User: The target is the VWFC domain of Drosophila melanogaster Sog, a dorsal-ventral patterning protein: GGCKVVNKVYENGQEWHPILMSHGEQKCIKCRCKDSKVNCDRKRCSRSTCQQQTRVTSKRRLFEKPDAAAPAIDECCSTQCR

The starting binder is an antibody Fv: VH: QITLKESGPTLVKPTQTLTLTCTFSGFSLSAPGMAASWIRQPPGKALEWLALITYNDNTYNNPSLKSRLTVTKDTSKNQVVLTMTNMDPVDTATYYCARYGGIVPFDYWGQGTLVTVSS VL: DIQMTQSPSSLSTSVGDRVTITCRASQGVVDILAWYQQKPGKAPKLLIYEASKLQSGVASRFSGSGSGTDFTFTISSLQPEDVATYFCQQNLYPPLTFGQGTKLEIK

Where do they meet?

Model: The structures and binding outcomes described here are all computed predictions, not measurements. Numbering runs sequentially along each chain, without an antibody scheme.

The heavy chain gathers around a target loop spanning L20 to H23. Target M21 lies among heavy-chain W49, L52, Y60 and Y100 and light-chain P94 and L96. The light chain also covers target V6 and P18 and a strand surface that includes V5, I29, C40, D41 and R42.

User: Is light-chain V30→K likely to strengthen binding?

Model: No, it is predicted to weaken it. This CDR-L1 valine rests against target C40, D41 and R42, whereas with lysine the binder cannot be placed reliably. A long, positive side chain may be unwelcome near target R42. The starting binder remains the working design.

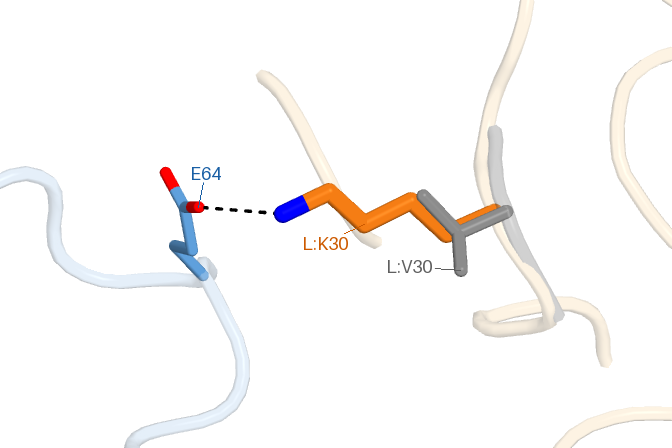
Light-chain V30→K near target E64, with the old binder laid onto the new pose, the old side chain gray, the new one orange and the target residue blue. In every panel, a dashed line is a polar contact in that particular model; the text follows the consensus of the predictions, so the two can differ.

User: What is the expected outcome of light-chain L96→P?

Model: Probably slightly improved binding, and the replacement enters the working design. Leucine and proline both touch target M21 from this CDR-L3 position, so the contacts don't explain the gain. Proline restricts the backbone and might steady the loop.

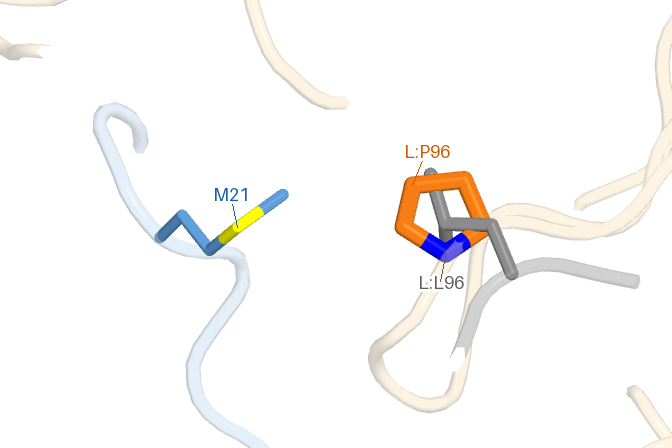
Light-chain L96→P beside target M21.

User: Would the light-chain N91→Y variant lose grip on the target?

Model: No, its predicted grip stays about the same, so asparagine stays. Either residue only grazes target L20 from CDR-L3. Elsewhere, heavy-chain G102 gains a backbone hydrogen bond to target S22, heavy-chain I103 meets target H23 and light-chain P95 meets target V6, while light-chain L92 leaves target C40. The rearrangement brings no net benefit.

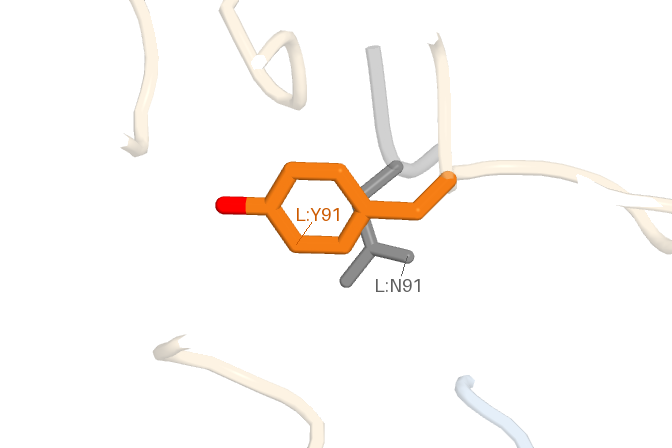
Light-chain N91→Y, with no target residue close enough to be drawn.

User: Does light-chain Y93→F bind more tightly or more loosely than the working design?

Model: More tightly, by prediction, and it is carried forward. In the working design, this CDR-L3 tyrosine lies against target V5. Phenylalanine keeps that contact and reaches target C31 and C40, while heavy-chain I103 picks up target H23. Removing the hydroxyl probably lets the ring settle better onto this nonpolar patch of valine and cysteines.

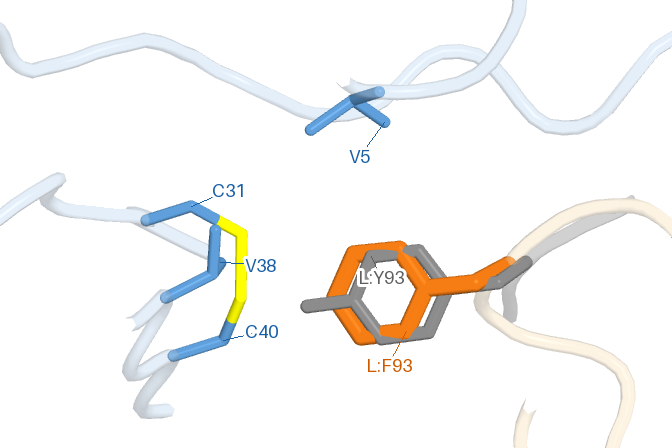
Light-chain Y93→F with target V5, C31, V38 and C40.

User: If we introduce heavy-chain T54→N, should we expect an improvement?

Model: No, expect no meaningful change. Like threonine, asparagine touches target S22 from CDR-H2, and it adds a hydrogen bond to the backbone of target M21. Other heavy-chain contacts form with target S22 and V6, but the binder loses contacts with target H23 and C31. The gains and losses may cancel, and threonine is retained.

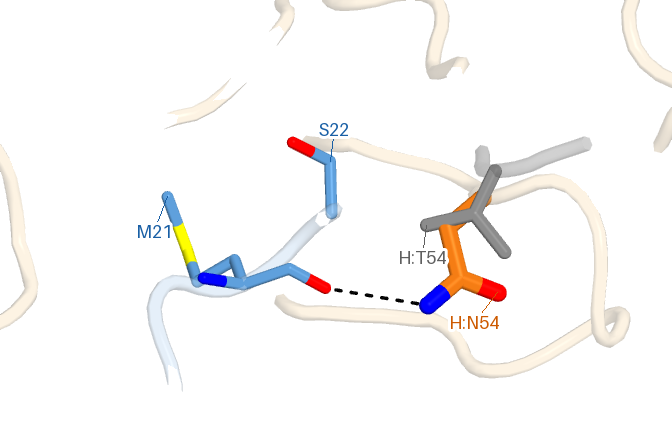
Heavy-chain T54→N beside target M21 and S22.

User: Is heavy-chain M34→Y likely to strengthen binding?

Model: No, it is predicted to be neutral and is not kept. Both side chains at this CDR-H1 position merely brush target S22, so the ring seems to have little to work with. Heavy-chain I103 gains target Q26, while heavy-chain Y100 loses target S22 and light-chain F93 loses target C31.

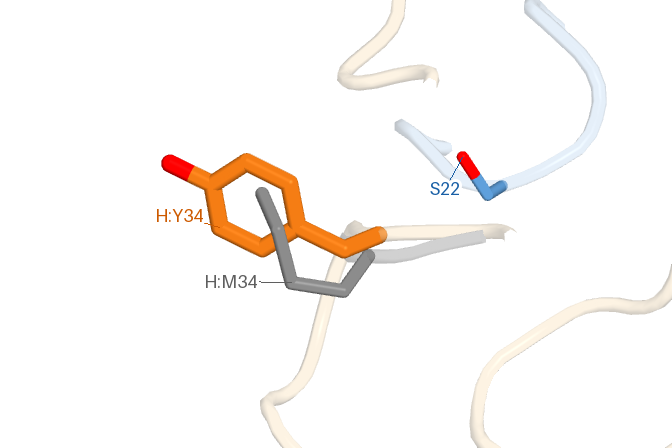
Heavy-chain M34→Y near target S22.

User: What outcome is expected for heavy-chain Y55→H?

Model: Probably unchanged binding, so tyrosine remains. It sits in CDR-H2 at the fringe of target S22, and histidine makes no consistent contact. Heavy-chain G33 gains a hydrogen bond between its backbone and that of target S22, while heavy-chain G101 and I103 let go of target H23. The side chain itself appears to contribute little.

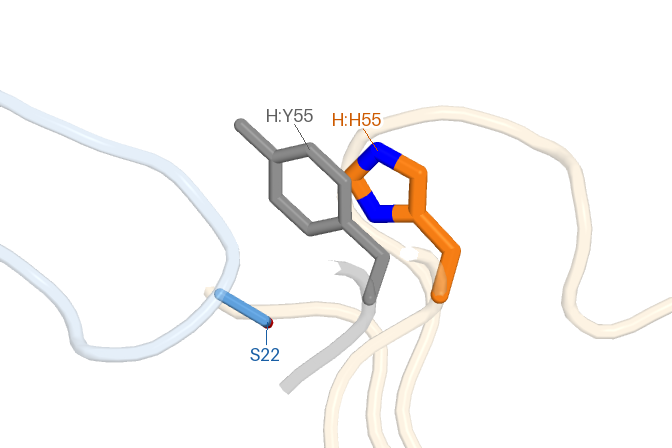
Heavy-chain Y55→H near target S22.

User: Would the binder lose grip with heavy-chain L52→Y?

Model: Yes, its modelled grip loosens, and leucine stays. Both residues contact target M21 from CDR-H2, but with tyrosine, heavy-chain Y60 shifts from target M21 to V6, and heavy-chain T54 and Y100 lose target S22. Heavy-chain Y100 instead touches and hydrogen-bonds to target H23. The larger ring probably crowds its neighbours around the methionine.

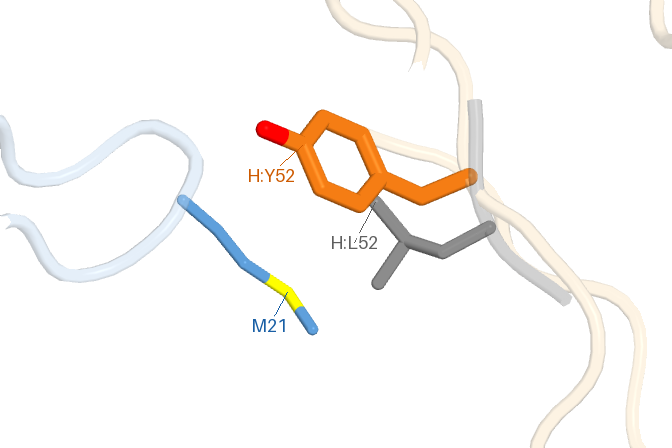
Heavy-chain L52→Y beside target M21.

User: Does heavy-chain I103→L make binding tighter or looser?

Model: Neither; it is predicted to bind about as well, and isoleucine is kept. This CDR-H3 residue leans on target H23, and leucine extends the contact to target L20 and Q26. However, light-chain E50 loses its salt bridge to target R42 and light-chain F93 loses target C31, which may offset the wider reach.

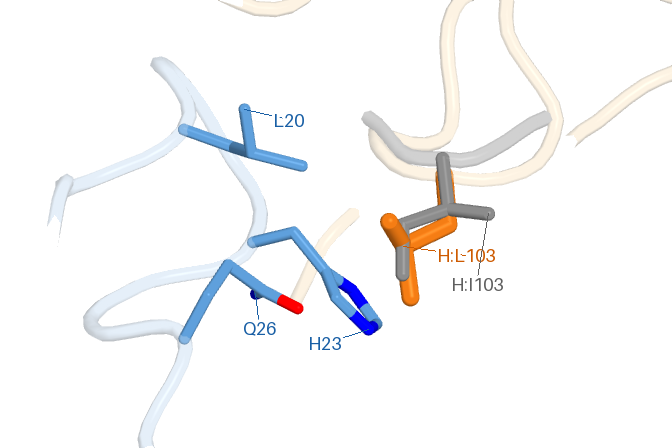
Heavy-chain I103→L with target L20, H23 and Q26.

User: Should we expect light-chain I32→D to improve the binder?

Model: No, expect a large decline. This CDR-L1 isoleucine makes a hydrophobic contact with target I29, and the aspartate variant has no dependable predicted pose. Burying a charge against a nonpolar side chain is costly, which is a plausible cause. The working design is unchanged.

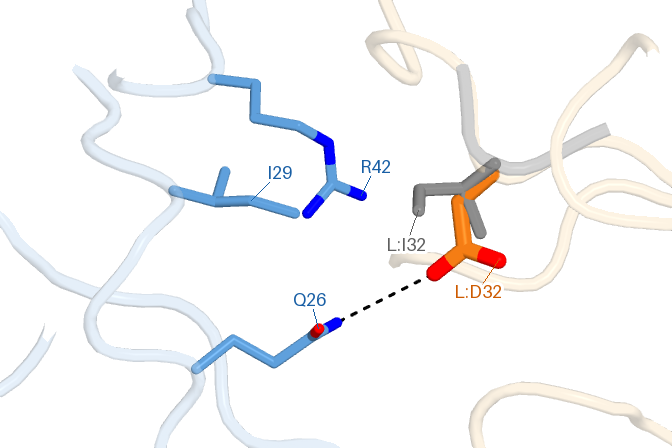
Light-chain I32→D with target Q26, I29 and R42.

User: Is light-chain I32→Y likely to strengthen binding?

Model: Yes, stronger binding is predicted, and tyrosine joins the working design. It preserves isoleucine's contact with target I29, spreads onto target L20 and Q26, and hydrogen-bonds to that glutamine. Light-chain V30 also reaches target I29. Tyrosine seems to suit this mixed surface by offering a ring to the nonpolar residues and a hydroxyl to the polar one.

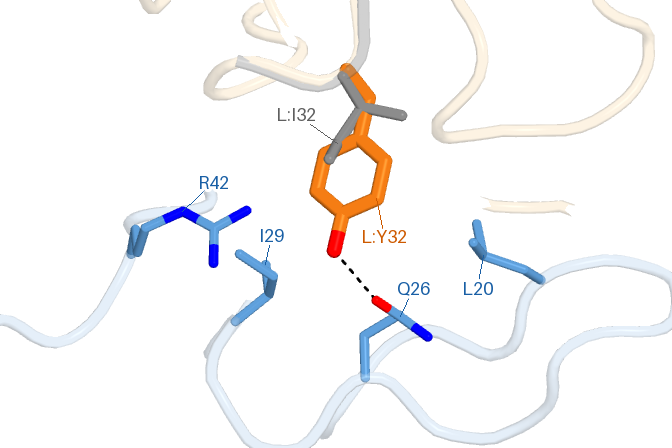
Light-chain I32→Y with target L20, Q26, I29 and R42.

User: What is the expected outcome of light-chain E50→F?

Model: Probably unchanged binding, so glutamate stays. Its salt bridge from CDR-L2 to target R42 gives way to phenylalanine lying against the same arginine. Arginine can partner either a carboxylate or an aromatic ring, and here the exchange appears roughly even.

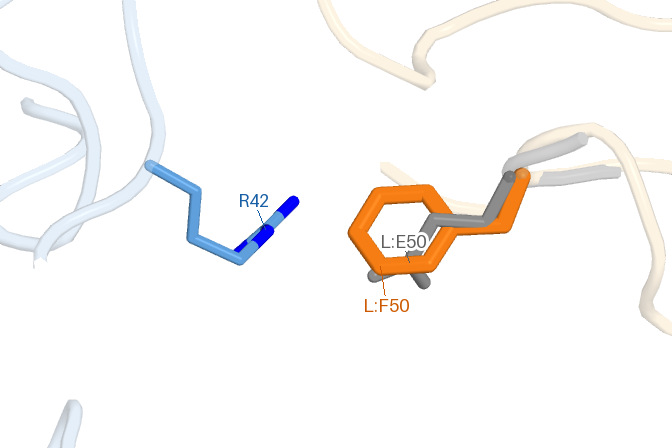
Light-chain E50→F beside target R42.

User: Would the heavy-chain I103→S variant lose grip?

Model: No, its computed grip stays about the same, and it is not adopted. Serine gives up isoleucine's contact with target H23 and only skims target L20. The backbone of heavy-chain G33 gains a hydrogen bond to target H23, while the salt bridge from light-chain E50 to target R42 disappears. A bulky side chain seems unnecessary here.

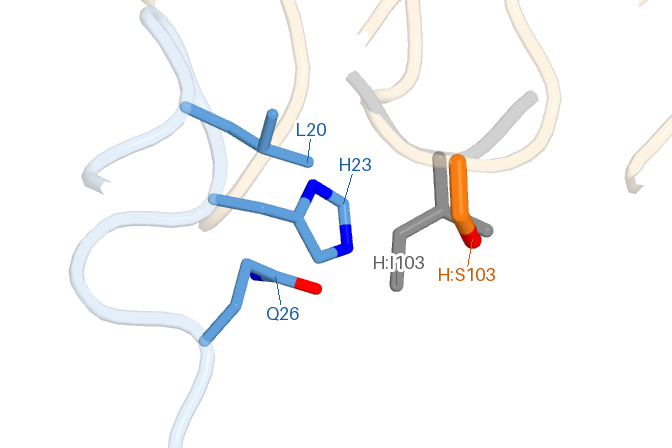
Heavy-chain I103→S with target L20, H23 and Q26.

User: Does heavy-chain I103→H bind more tightly or more loosely than the working design?

Model: Neither; predicted binding is similar, and isoleucine remains. Histidine keeps target H23 and adds target L20, and light-chain Q27 meets target V38. Meanwhile, light-chain Y32 no longer rests against target Q26, and light-chain E50 loses its salt bridge. The position evidently tolerates quite different chemistry.

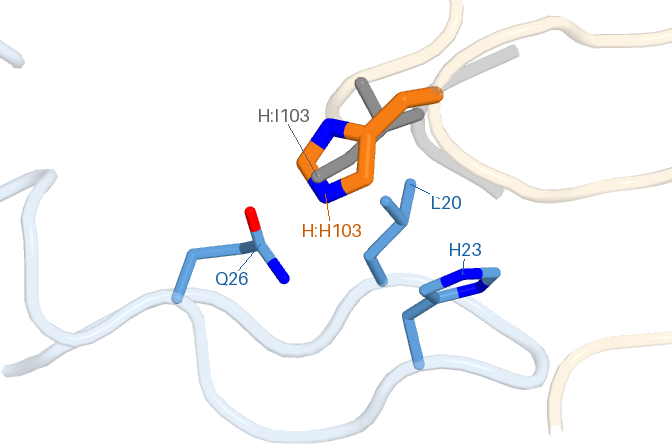
Heavy-chain I103→H with target L20, H23 and Q26.

User: If we introduce heavy-chain T54→Y, should the binder improve?

Model: No, expect a steep decline, so threonine stays. It fits against target S22, whereas tyrosine leaves the complex without a trustworthy arrangement. Since asparagine is tolerated, the likely problem is size: there may be no room for a ring so close to the target loop.

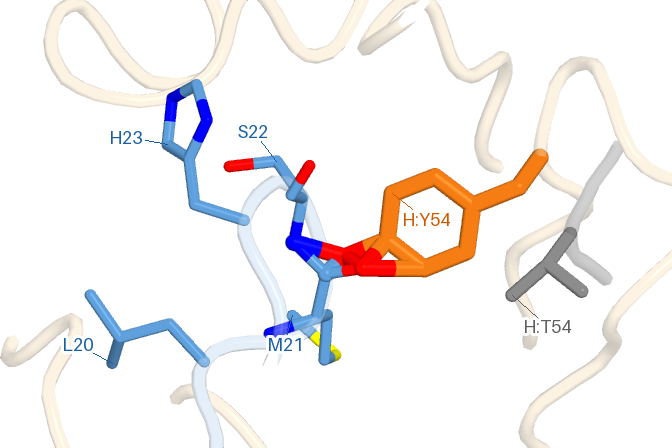
Heavy-chain T54→Y with target L20, M21, S22 and H23.

User: Is light-chain P94→W likely to strengthen binding?

Model: No, the prediction is neutral, and proline is retained. Both residues touch target V6 and M21 from CDR-L3. The much larger tryptophan appears to be accommodated, but it finds no new partner.

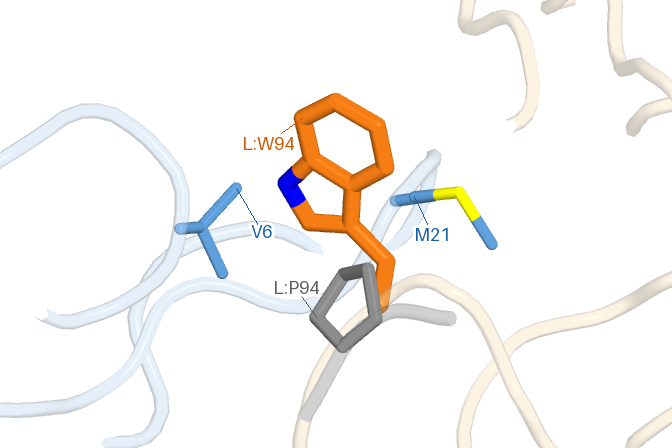
Light-chain P94→W beside target V6 and M21.

User: What is expected of heavy-chain I103→L now that light-chain Y32 is present?

Model: Probably unchanged binding again, so isoleucine stays. This time leucine simply reproduces the contact with target H23, without reaching target L20 or Q26. Its contacts differ with the surrounding design, but it offers no advantage in either setting.

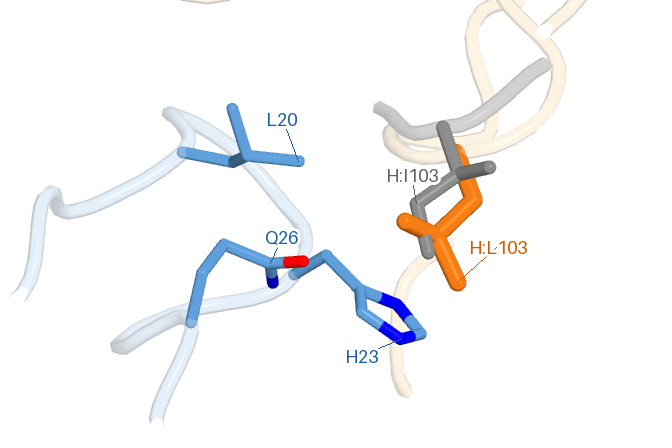
Heavy-chain I103→L with target L20, H23 and Q26.

User: Would the binder lose grip with light-chain Y32→W?

Model: Yes, its predicted grip loosens greatly, and tyrosine is kept. Tryptophan still covers target L20, Q26 and I29, but the hydrogen bond to the glutamine is gone. Heavy-chain I103 also loses target H23, and light-chain V30 loses target I29. Isoleucine manages here without that bond, so tryptophan's bulk disturbing its neighbours is probably part of the cost.

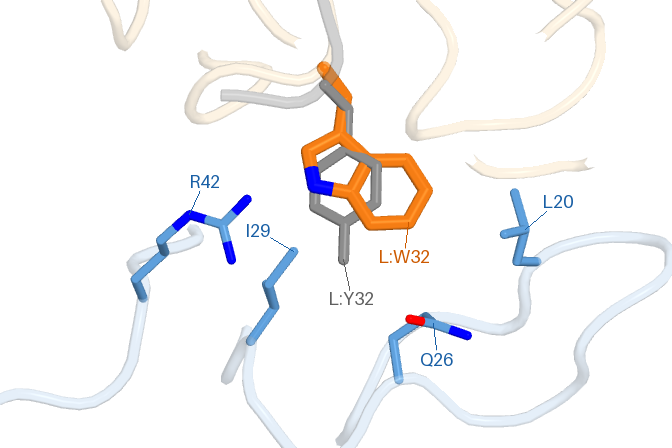
Light-chain Y32→W with target L20, Q26, I29 and R42.

User: Does heavy-chain Y100→L make binding tighter or looser?

Model: Looser, by prediction, so tyrosine remains. Its ring lies against target M21 and S22 from CDR-H3, while leucine hardly reaches the serine. Heavy-chain G33 loses its backbone hydrogen bond to target S22, and light-chain F93 trades target C40 for V6. The ring probably forms a wall beside the target loop that leucine cannot supply.

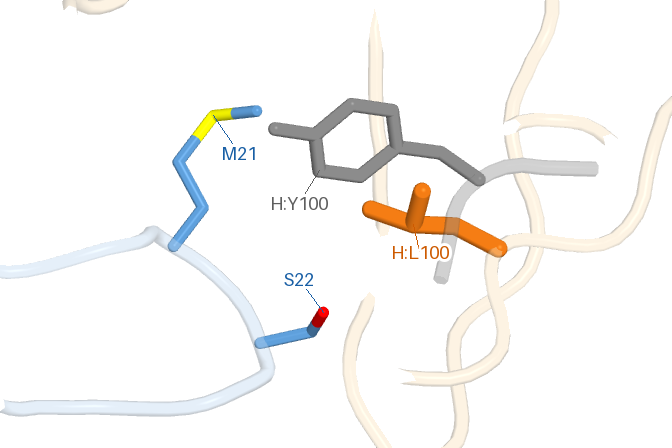
Heavy-chain Y100→L beside target M21 and S22.

User: Which design is best overall?

Model: The one carrying light-chain I32→Y/Y93→F/L96→P, with the heavy chain unchanged: VH: QITLKESGPTLVKPTQTLTLTCTFSGFSLSAPGMAASWIRQPPGKALEWLALITYNDNTYNNPSLKSRLTVTKDTSKNQVVLTMTNMDPVDTATYYCARYGGIVPFDYWGQGTLVTVSS VL: DIQMTQSPSSLSTSVGDRVTITCRASQGVVDYLAWYQQKPGKAPKLLIYEASKLQSGVASRFSGSGSGTDFTFTISSLQPEDVATYFCQQNLFPPPTFGQGTKLEIK

It is predicted to bind far better than the starting binder, with moderate confidence in the modelled interface.

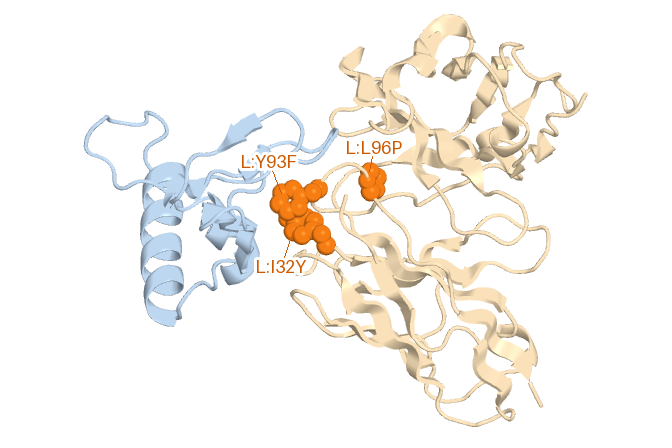
The whole final complex, with the target pale blue, the binder pale orange and the side chains of light-chain I32→Y/Y93→F/L96→P as orange spheres.

User: What does this target want from a binder?

Model: The predictions favor a snug, largely nonpolar enclosure for target M21, built from heavy-chain W49, L52, Y60 and Y100 and light-chain P94 and P96. Size seems to matter in both directions: heavy-chain position 100 prefers tyrosine to leucine, while position 52 prefers the reverse. Heavy-chain position 54, beside target S22, suits a compact residue such as threonine or asparagine.

In the light chain, they favor phenylalanine at 93 against target V5, C31 and C40, and tyrosine at 32, which covers target L20 and I29 and hydrogen-bonds to target Q26. Proline at light-chain 96 helps slightly. Light-chain D31 and E50 pair with target R42, though phenylalanine serves about as well at 50.

The predictions argue against lysine at light-chain 30, aspartate or tryptophan at light-chain 32, and tyrosine at heavy-chain 52 or 54. The replacements tried at heavy-chain 34, 55 and 103 and light-chain 91 and 94 make little difference, even when they add contacts. New contacts appear most useful when the side chain matches the local surface and leaves its neighbours' contacts intact.